Substitutions in a minibinder against a Methanothrix Mut7-C RNAse domain-containing protein

Target, the Mut7-C RNAse domain-containing protein: MLMRLGRWLRLAGHDVENPRSMSDVDLIAQAGDRRTLLTRDRSLAELCEREGVRCILIRSSHIDEQLREVRGRGIDLSLNPERCTICNGELLDMGNGRWMCSECGKIYWRGSHWRGIEARLRSLGS

Starting minibinder, 83 residues: QRFYLAPLSDPEARLRDFREDALEEAEETLQMMREEGVSPEAIERLERLVRRFLRAYERGDAERMMDLAERFMHEAFNYLVWN

Predicted complex (target, then binder):
């Protein structure tokens, strides 16, 4: 559902946690004023509104439209290697175009498709 | 910014909806990989994960379906963005 969106947001430098199992009440309590909830569930979004927790209800099931929705909320989608797309750990700049995840140790560098992906994200508009 | 992704509420009760959403996401991802010129071998590896996901659906194995969907996205990002 939103796993794909979450990985794109990490690639854009955002801190995205993906709890596998958590009740709505626990999720809202954990988010507090520290994190914005992303959901496709209208009931959860309504509960967030009542509890004063920031929440974005994602309406589309298509990734390009989901990205347009979050960008329309002022979220920057410029590619930015600061977050591990796998585990959300901070990336440490090793130099020479490489980064290492501080949590899982995976080493990254820009792939041959990087510029094409940048262009695709730019073409989504504002 | 800092986000939580809300998990599926009761994936066992919603297996068909999960399957439909995940397959649509997988097809869009595979199409993006083709358009970017990702190798046919890499695309075939991901297509095998989709077939394993569908077999897990036939068994009603929601946990395996989620594991395979997560593995699909992990590997797709390695082909699309990272090397």

In the starting model, the binder's N-terminal strand paired with two target segments, D15 to E17 and T36 to L38. Its first helix ran past target R4, H62 and R120, its third helix past target R20, R7 and K106, and its tail lay among target aromatics, including Y108, W109 and W114.

The structures and outcomes here all came from prediction, and none was measured at the bench. Each trial was built on the running best and compared with it, and only improvements were carried forward.

1. For R2→N, the computed result was much weaker binding. In the binder's strand, R2 had formed a salt bridge with target D15 while lying against target R35. Asparagine kept the strand pairing and hydrogen-bonded to the backbone of target R34, but gave up the bridge. A short, neutral side chain may be a poor partner for the acidic D15.

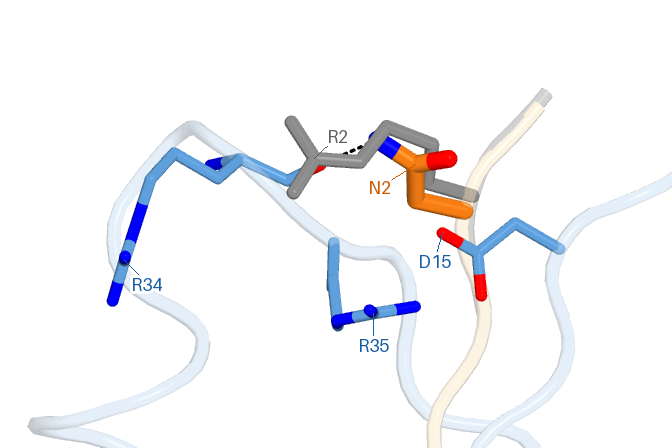
R2→N beside target D15, R34 and R35, with the old side chain gray, the new one orange and target residues blue. Only one of the repeated predictions is pictured each time, with dashes for its possible hydrogen bonds; the description keeps to bonds found in a majority of the models.

2. Introduced together, R2→K, E25→F and E28→L severely compromised the predicted affinity. Lysine stayed against target D15 without bridging to it. In the first helix, F25 moved from target M1 and R4 to R7, while L28 lost the glutamate's salt bridge to target R4 and hydrogen bonds to H62 and I63. Removing two acids beside target arginines was a plausible cause, though not an isolated one.

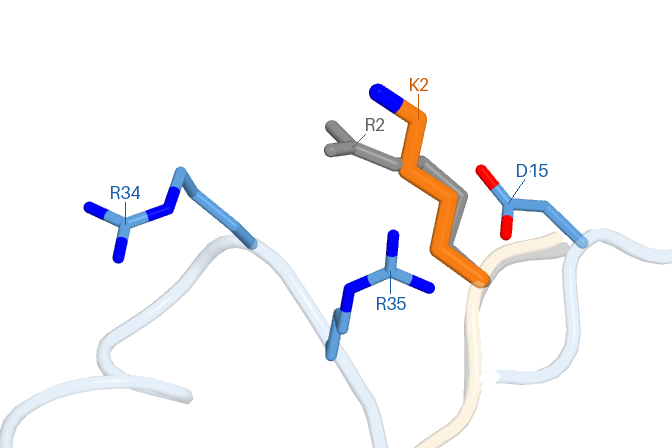
R2→K with target D15, R34 and R35.

3. On prediction, E25→L with N83→D made binding little different. Binder L25 rested on target M3 and R4, where glutamate had touched M1 and R4. At the binder's C-terminus, D83 traded contact with target W109 for a hydrogen bond to H113. Both positions appeared to have some latitude, unless their effects cancelled.

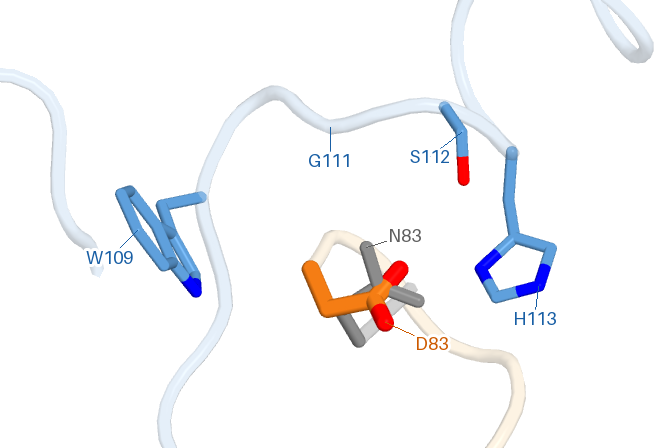
N83→D with target W109, G111, S112 and H113.

4. Engineered into the running best, M66→W and V81→G tightened the modelled binding, and both were kept. On the third helix, W66 retained methionine's contact with target R20 and added M1, M3 and N18. In the tail, V81 had sat against target W8, L11, W114 and I117, whereas glycine only grazed Y108 and W109. The pose shifted, bringing binder L8 and S9 to target D41. The broader ring or the more flexible tail could have favored this new seating.

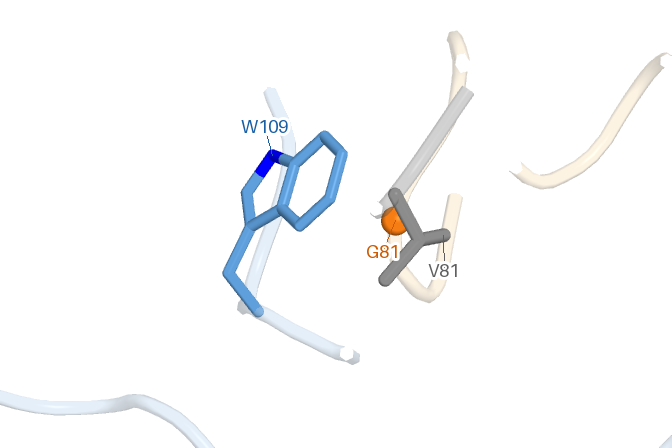
V81→G near target W109, with the old binder laid onto the new pose.

5. With L5→R and D17→S, the target was expected to be held more weakly. Binder L5 had nestled among target L2, G6, V16, N18 and L38; arginine left G6, V16 and L38 and hydrogen-bonded to N18 and the M1 backbone. On the first helix, S17 lost the aspartate's salt bridge to target R40 and its hydrogen bond to M1. Either loss could have mattered.

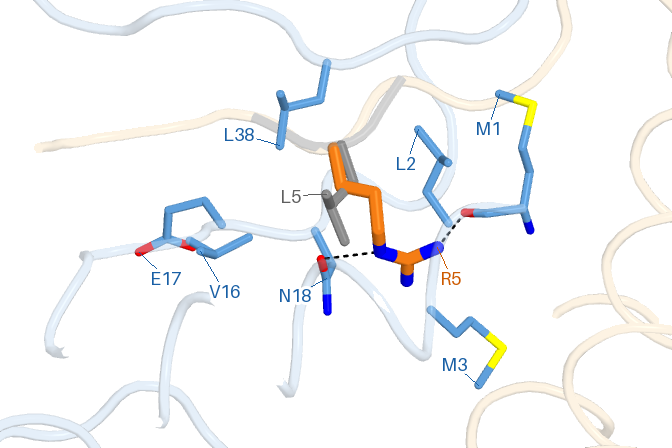
L5→R among target M1, L2, V16, N18 and L38.

6. The F18→I variant was predicted to be a better binder and became the running best. Phenylalanine, on the first helix, had touched target M1 and M3, while isoleucine touched only M1. Elsewhere, binder E63 gained a backbone hydrogen bond to target R20, and binder W82 reached target W99. The smaller side chain may have let the binder settle, but its own contacts did not explain the gain.

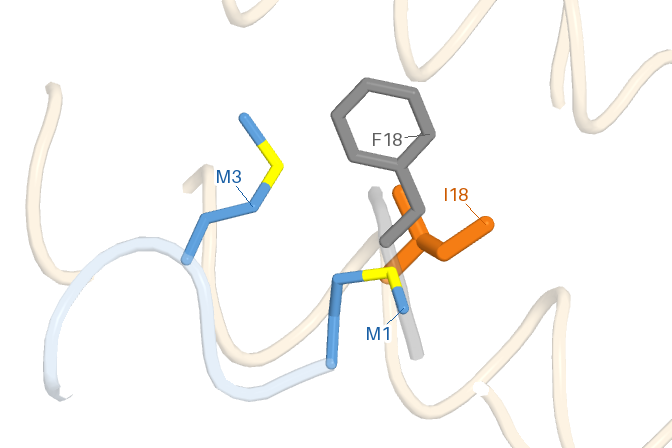
F18→I beside target M1 and M3.

7. For Y4→F, E24→D and E25→D, computed binding was essentially unaltered. Binder F4 kept the strand pairing and most of tyrosine's neighbors, losing target L27 and L37. The shorter D24 lost its salt bridge to target R4, but binder D25 now bridged to R4 as well as R7, perhaps compensating. The tyrosine hydroxyl seemed dispensable in this combination.

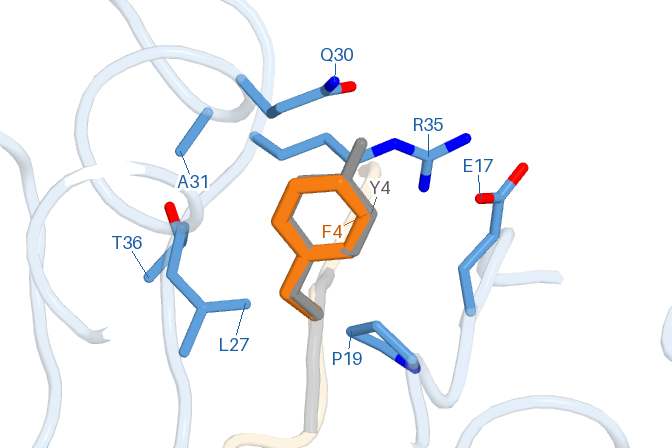
Y4→F among target E17, P19, L27, Q30, A31 and R35.

8. Introduced into the third helix, F77→T improved the predicted affinity and was carried forward. Phenylalanine had leaned on target K106 and bonded to it through the backbone. Threonine touched both I86 and K106 and offered the lysine a side-chain hydrogen bond, while binder H74 and N78 also gained bonds to it. A small polar residue probably let this stretch of helix gather around the lysine.

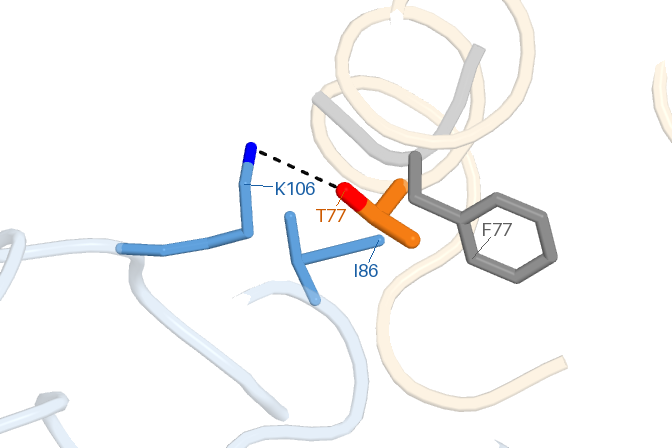
F77→T beside target I86 and K106.

9. On prediction, G81→M made binding much weaker. Methionine lay against target Y108, which glycine had only brushed, but binder W82 lost its backbone pairing with target W109. Binder H74 also lost packing against target K106, and binder A6 its bond to target T39. The tail may need glycine's small size or conformational freedom to place W82.

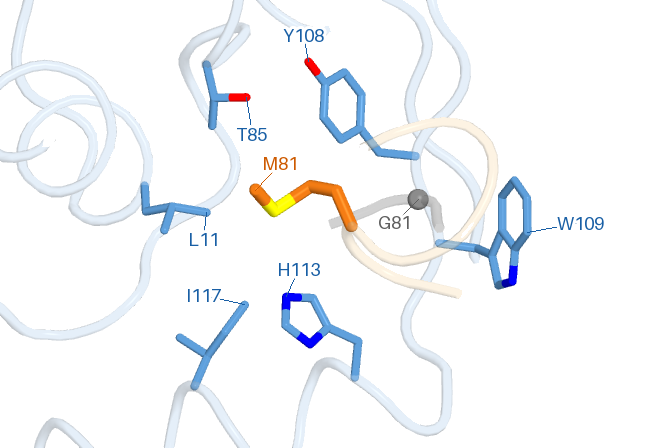
G81→M with target L11, T85, Y108, W109 and H113.

10. Built into the running best, E36→D, W66→M and H74→E tightened the modelled binding, and all three were retained. Binder D36 kept the hydrogen bonds to target S112 and H113. Binder M66 stayed on target M3 and R20, exchanging N18 for M1. Binder E74 added a salt bridge to target K106, as binder T77 lost its bond to that lysine and met Y108. The new charge pair was chemically attractive, but no substitution could be credited separately.

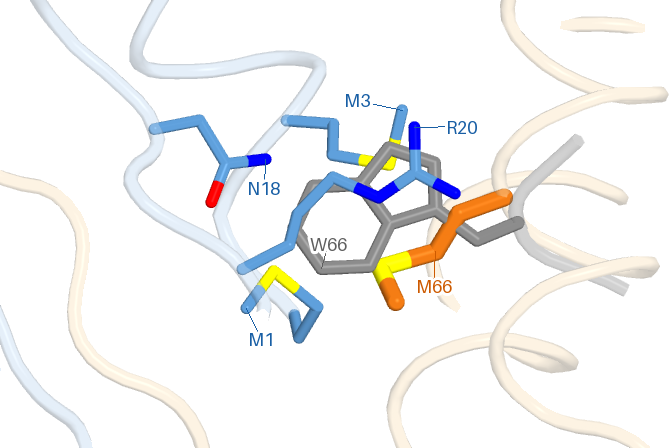
W66→M with target M1, M3, N18 and R20.

11. With L5→N, M32→Q and E70→I, the expected hold on the target was weaker. Binder N5 exchanged leucine's contacts with target G6, V16 and L38 for hydrogen bonds to N18 and the L2 backbone. Binder Q32 bonded to target H113 by its side chain instead of its backbone, and binder D36 lost its own bond there. Binder position 70 stayed peripheral. The cost could have arisen at the strand or around H113.

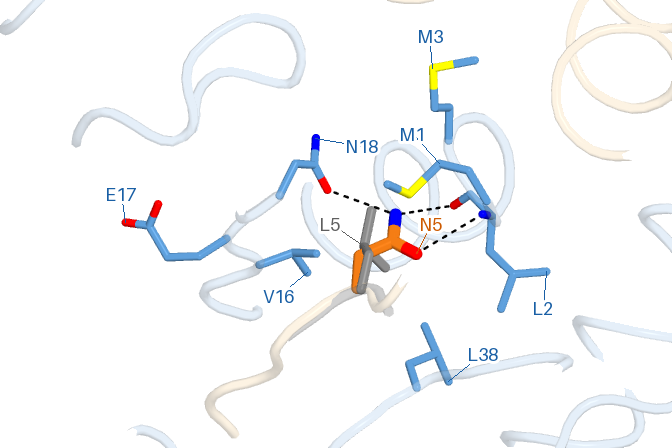
L5→N among target M1, L2, V16, N18 and L38.

12. The L5→Q substitution was probably neutral, going by the prediction. Of leucine's packing partners, glutamine kept only target V16, but it preserved the backbone pairing with E17 and hydrogen-bonded to the L2 backbone. Lost hydrophobic contact at binder position 5 was therefore unlikely to be the whole explanation for trials 5 and 11.

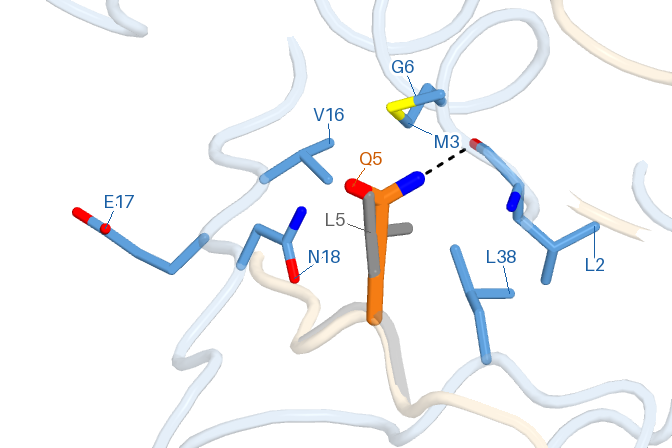
L5→Q among target L2, G6, V16, E17 and L38.

13. For E24→D alone, computed binding was about the same. Binder E24 had made a salt bridge to target R4 and a hydrogen bond to H62, and aspartate, one methylene shorter, scarcely reached either. These contacts seemed expendable, possibly because binder E25 and E28 also lay against R4.

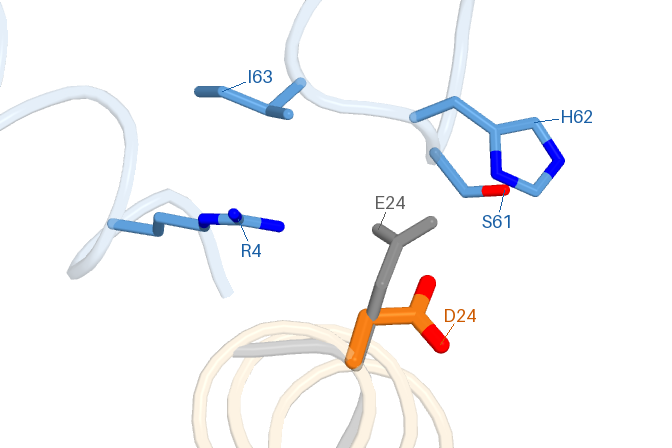
E24→D near target R4, S61, H62 and I63.

14. Introduced as a pair, E25→D and G81→P compromised the predicted affinity. Binder D25 kept the salt bridge to target R7 and added one to R4. Proline pressed on target W109, which glycine had hardly touched, while binder W82 lost target L91 and binder T77 lost target Y108. Since D25 had been tolerated in trial 7, stiffening of the tail was the likelier cause.

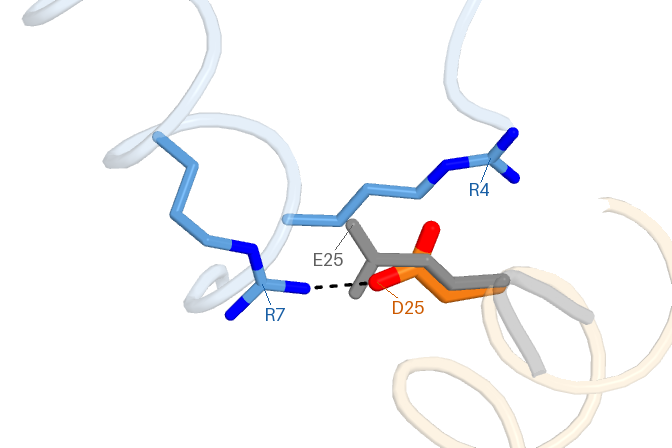
E25→D beside target R4 and R7.

15. On prediction, R2→K with E74→S made no real difference to binding. Binder K2 lost the salt bridge to target D15 but stayed against it, and binder S74 replaced the bridge to target K106 with a hydrogen bond. Neither bridge appeared essential. Set beside trial 1, this suggested that length or positive charge at binder position 2 mattered more than one particular ion pair.

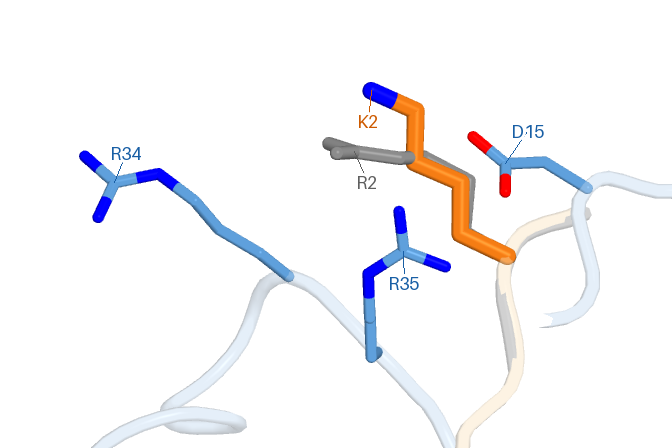
R2→K beside target D15, R34 and R35.

16. Placed in the running best, E24→S preserved the modelled binding. Serine hydrogen-bonded to target R4 in place of glutamate's salt bridge and let go of H62. As with aspartate, shortening this first-helix side chain seemed to cost little.

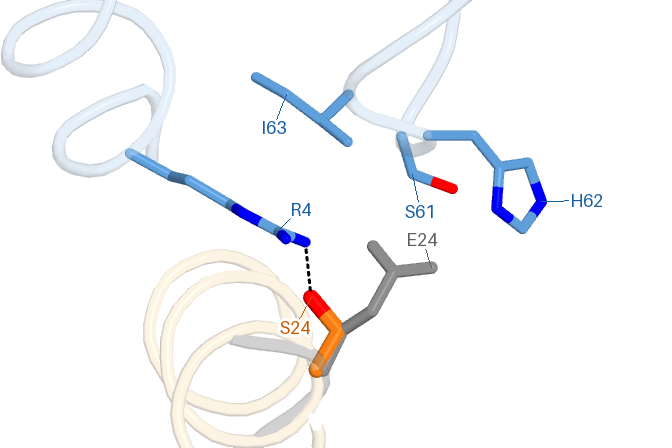
E24→S near target R4, S61, H62 and I63.

17. With L5→Y, the target was expected to be held about as tightly. Tyrosine kept target L2, V16 and N18, gave up G6 and L38, and reached M1 and M3. Backbone pairing with target E17 again survived, and the site apparently had room for a ring lying toward the target's N-terminus.

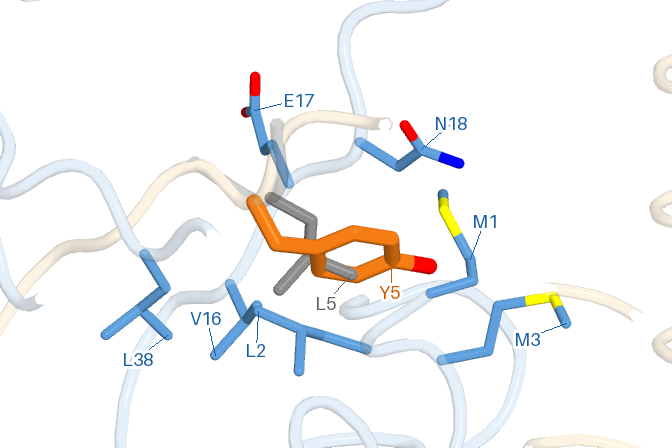
L5→Y among target M1, L2, M3, V16, E17 and N18.

18. The variant with L5→F, D17→E and E25→Y was predicted to be a worse binder. Binder F5 kept target V16 and L38 and met the target's own L5, losing L2, G6 and N18. Binder E17 still bridged to target R40 but left M1, and binder Y25 lay on target R7 without the former salt bridge. With tyrosine tolerated at position 5, the helix substitutions were reasonable suspects, though neither was tested alone.

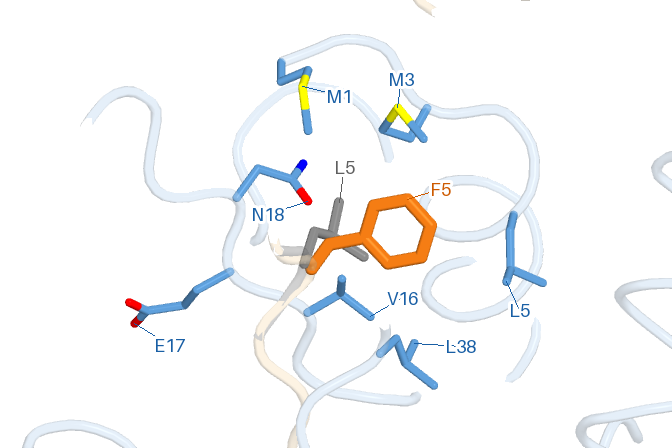
Binder L5→F among target M1, L5, V16, N18 and L38.

19. For E63→G with E74→R, computed binding was largely unchanged. On the third helix, glycine gave up the salt bridge and backbone hydrogen bond to target R20. Binder R74 lost the bridge to target K106 but kept its backbone bond to it and its packing against I86 and K106. Tolerance of a charge reversal suggested that the acid at position 74 was not critical.

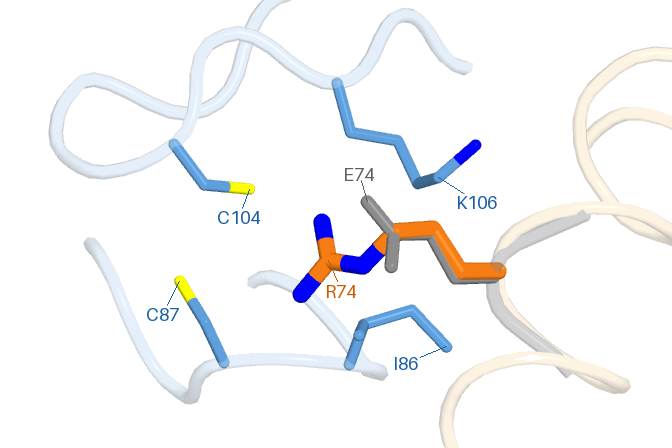
E74→R with target I86, C87, C104 and K106.

The best design overall came from trial 10 and ranked far above the start, with a confidently predicted interface. It carried F18→I, E36→D, H74→E, F77→T and V81→G, position 66 having returned to methionine.

Final sequence: QRFYLAPLSDPEARLRDIREDALEEAEETLQMMREDGVSPEAIERLERLVRRFLRAYERGDAERMMDLAERFMEEATNYLGWN

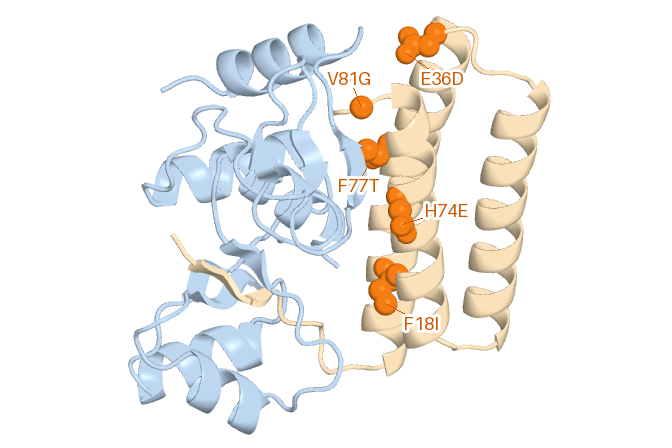
The whole final complex, with the target pale blue, the binder pale orange and side chains that differ from the start as orange spheres.

The predictions favored a binder whose first six residues paired along target D15 to E17 and T36 to L38, with aromatic side chains packed at binder positions 3 and 4. Position 2 did best with a long, basic residue. Position 5 accepted leucine, glutamine or tyrosine, while arginine, asparagine and phenylalanine appeared there only in losing combinations.

Along the binder's helices, the models preferred isoleucine at 18 and threonine at 77 to phenylalanine, the threonine lying against target K106. Binder acids at 17, 25 and 28 complemented target R40, R7 and R4, although their individual worth was not isolated. Binder positions 24, 63 and 74 could give up their salt bridges at little predicted cost.

In the tail, the predictions favored glycine at 81, with binder W82 seated among target W99, Y108, W109 and W114. The clearest things to avoid were asparagine at 2 and methionine at 81, followed, less certainly, by proline at 81, replacing D17, and making both 25 and 28 hydrophobic.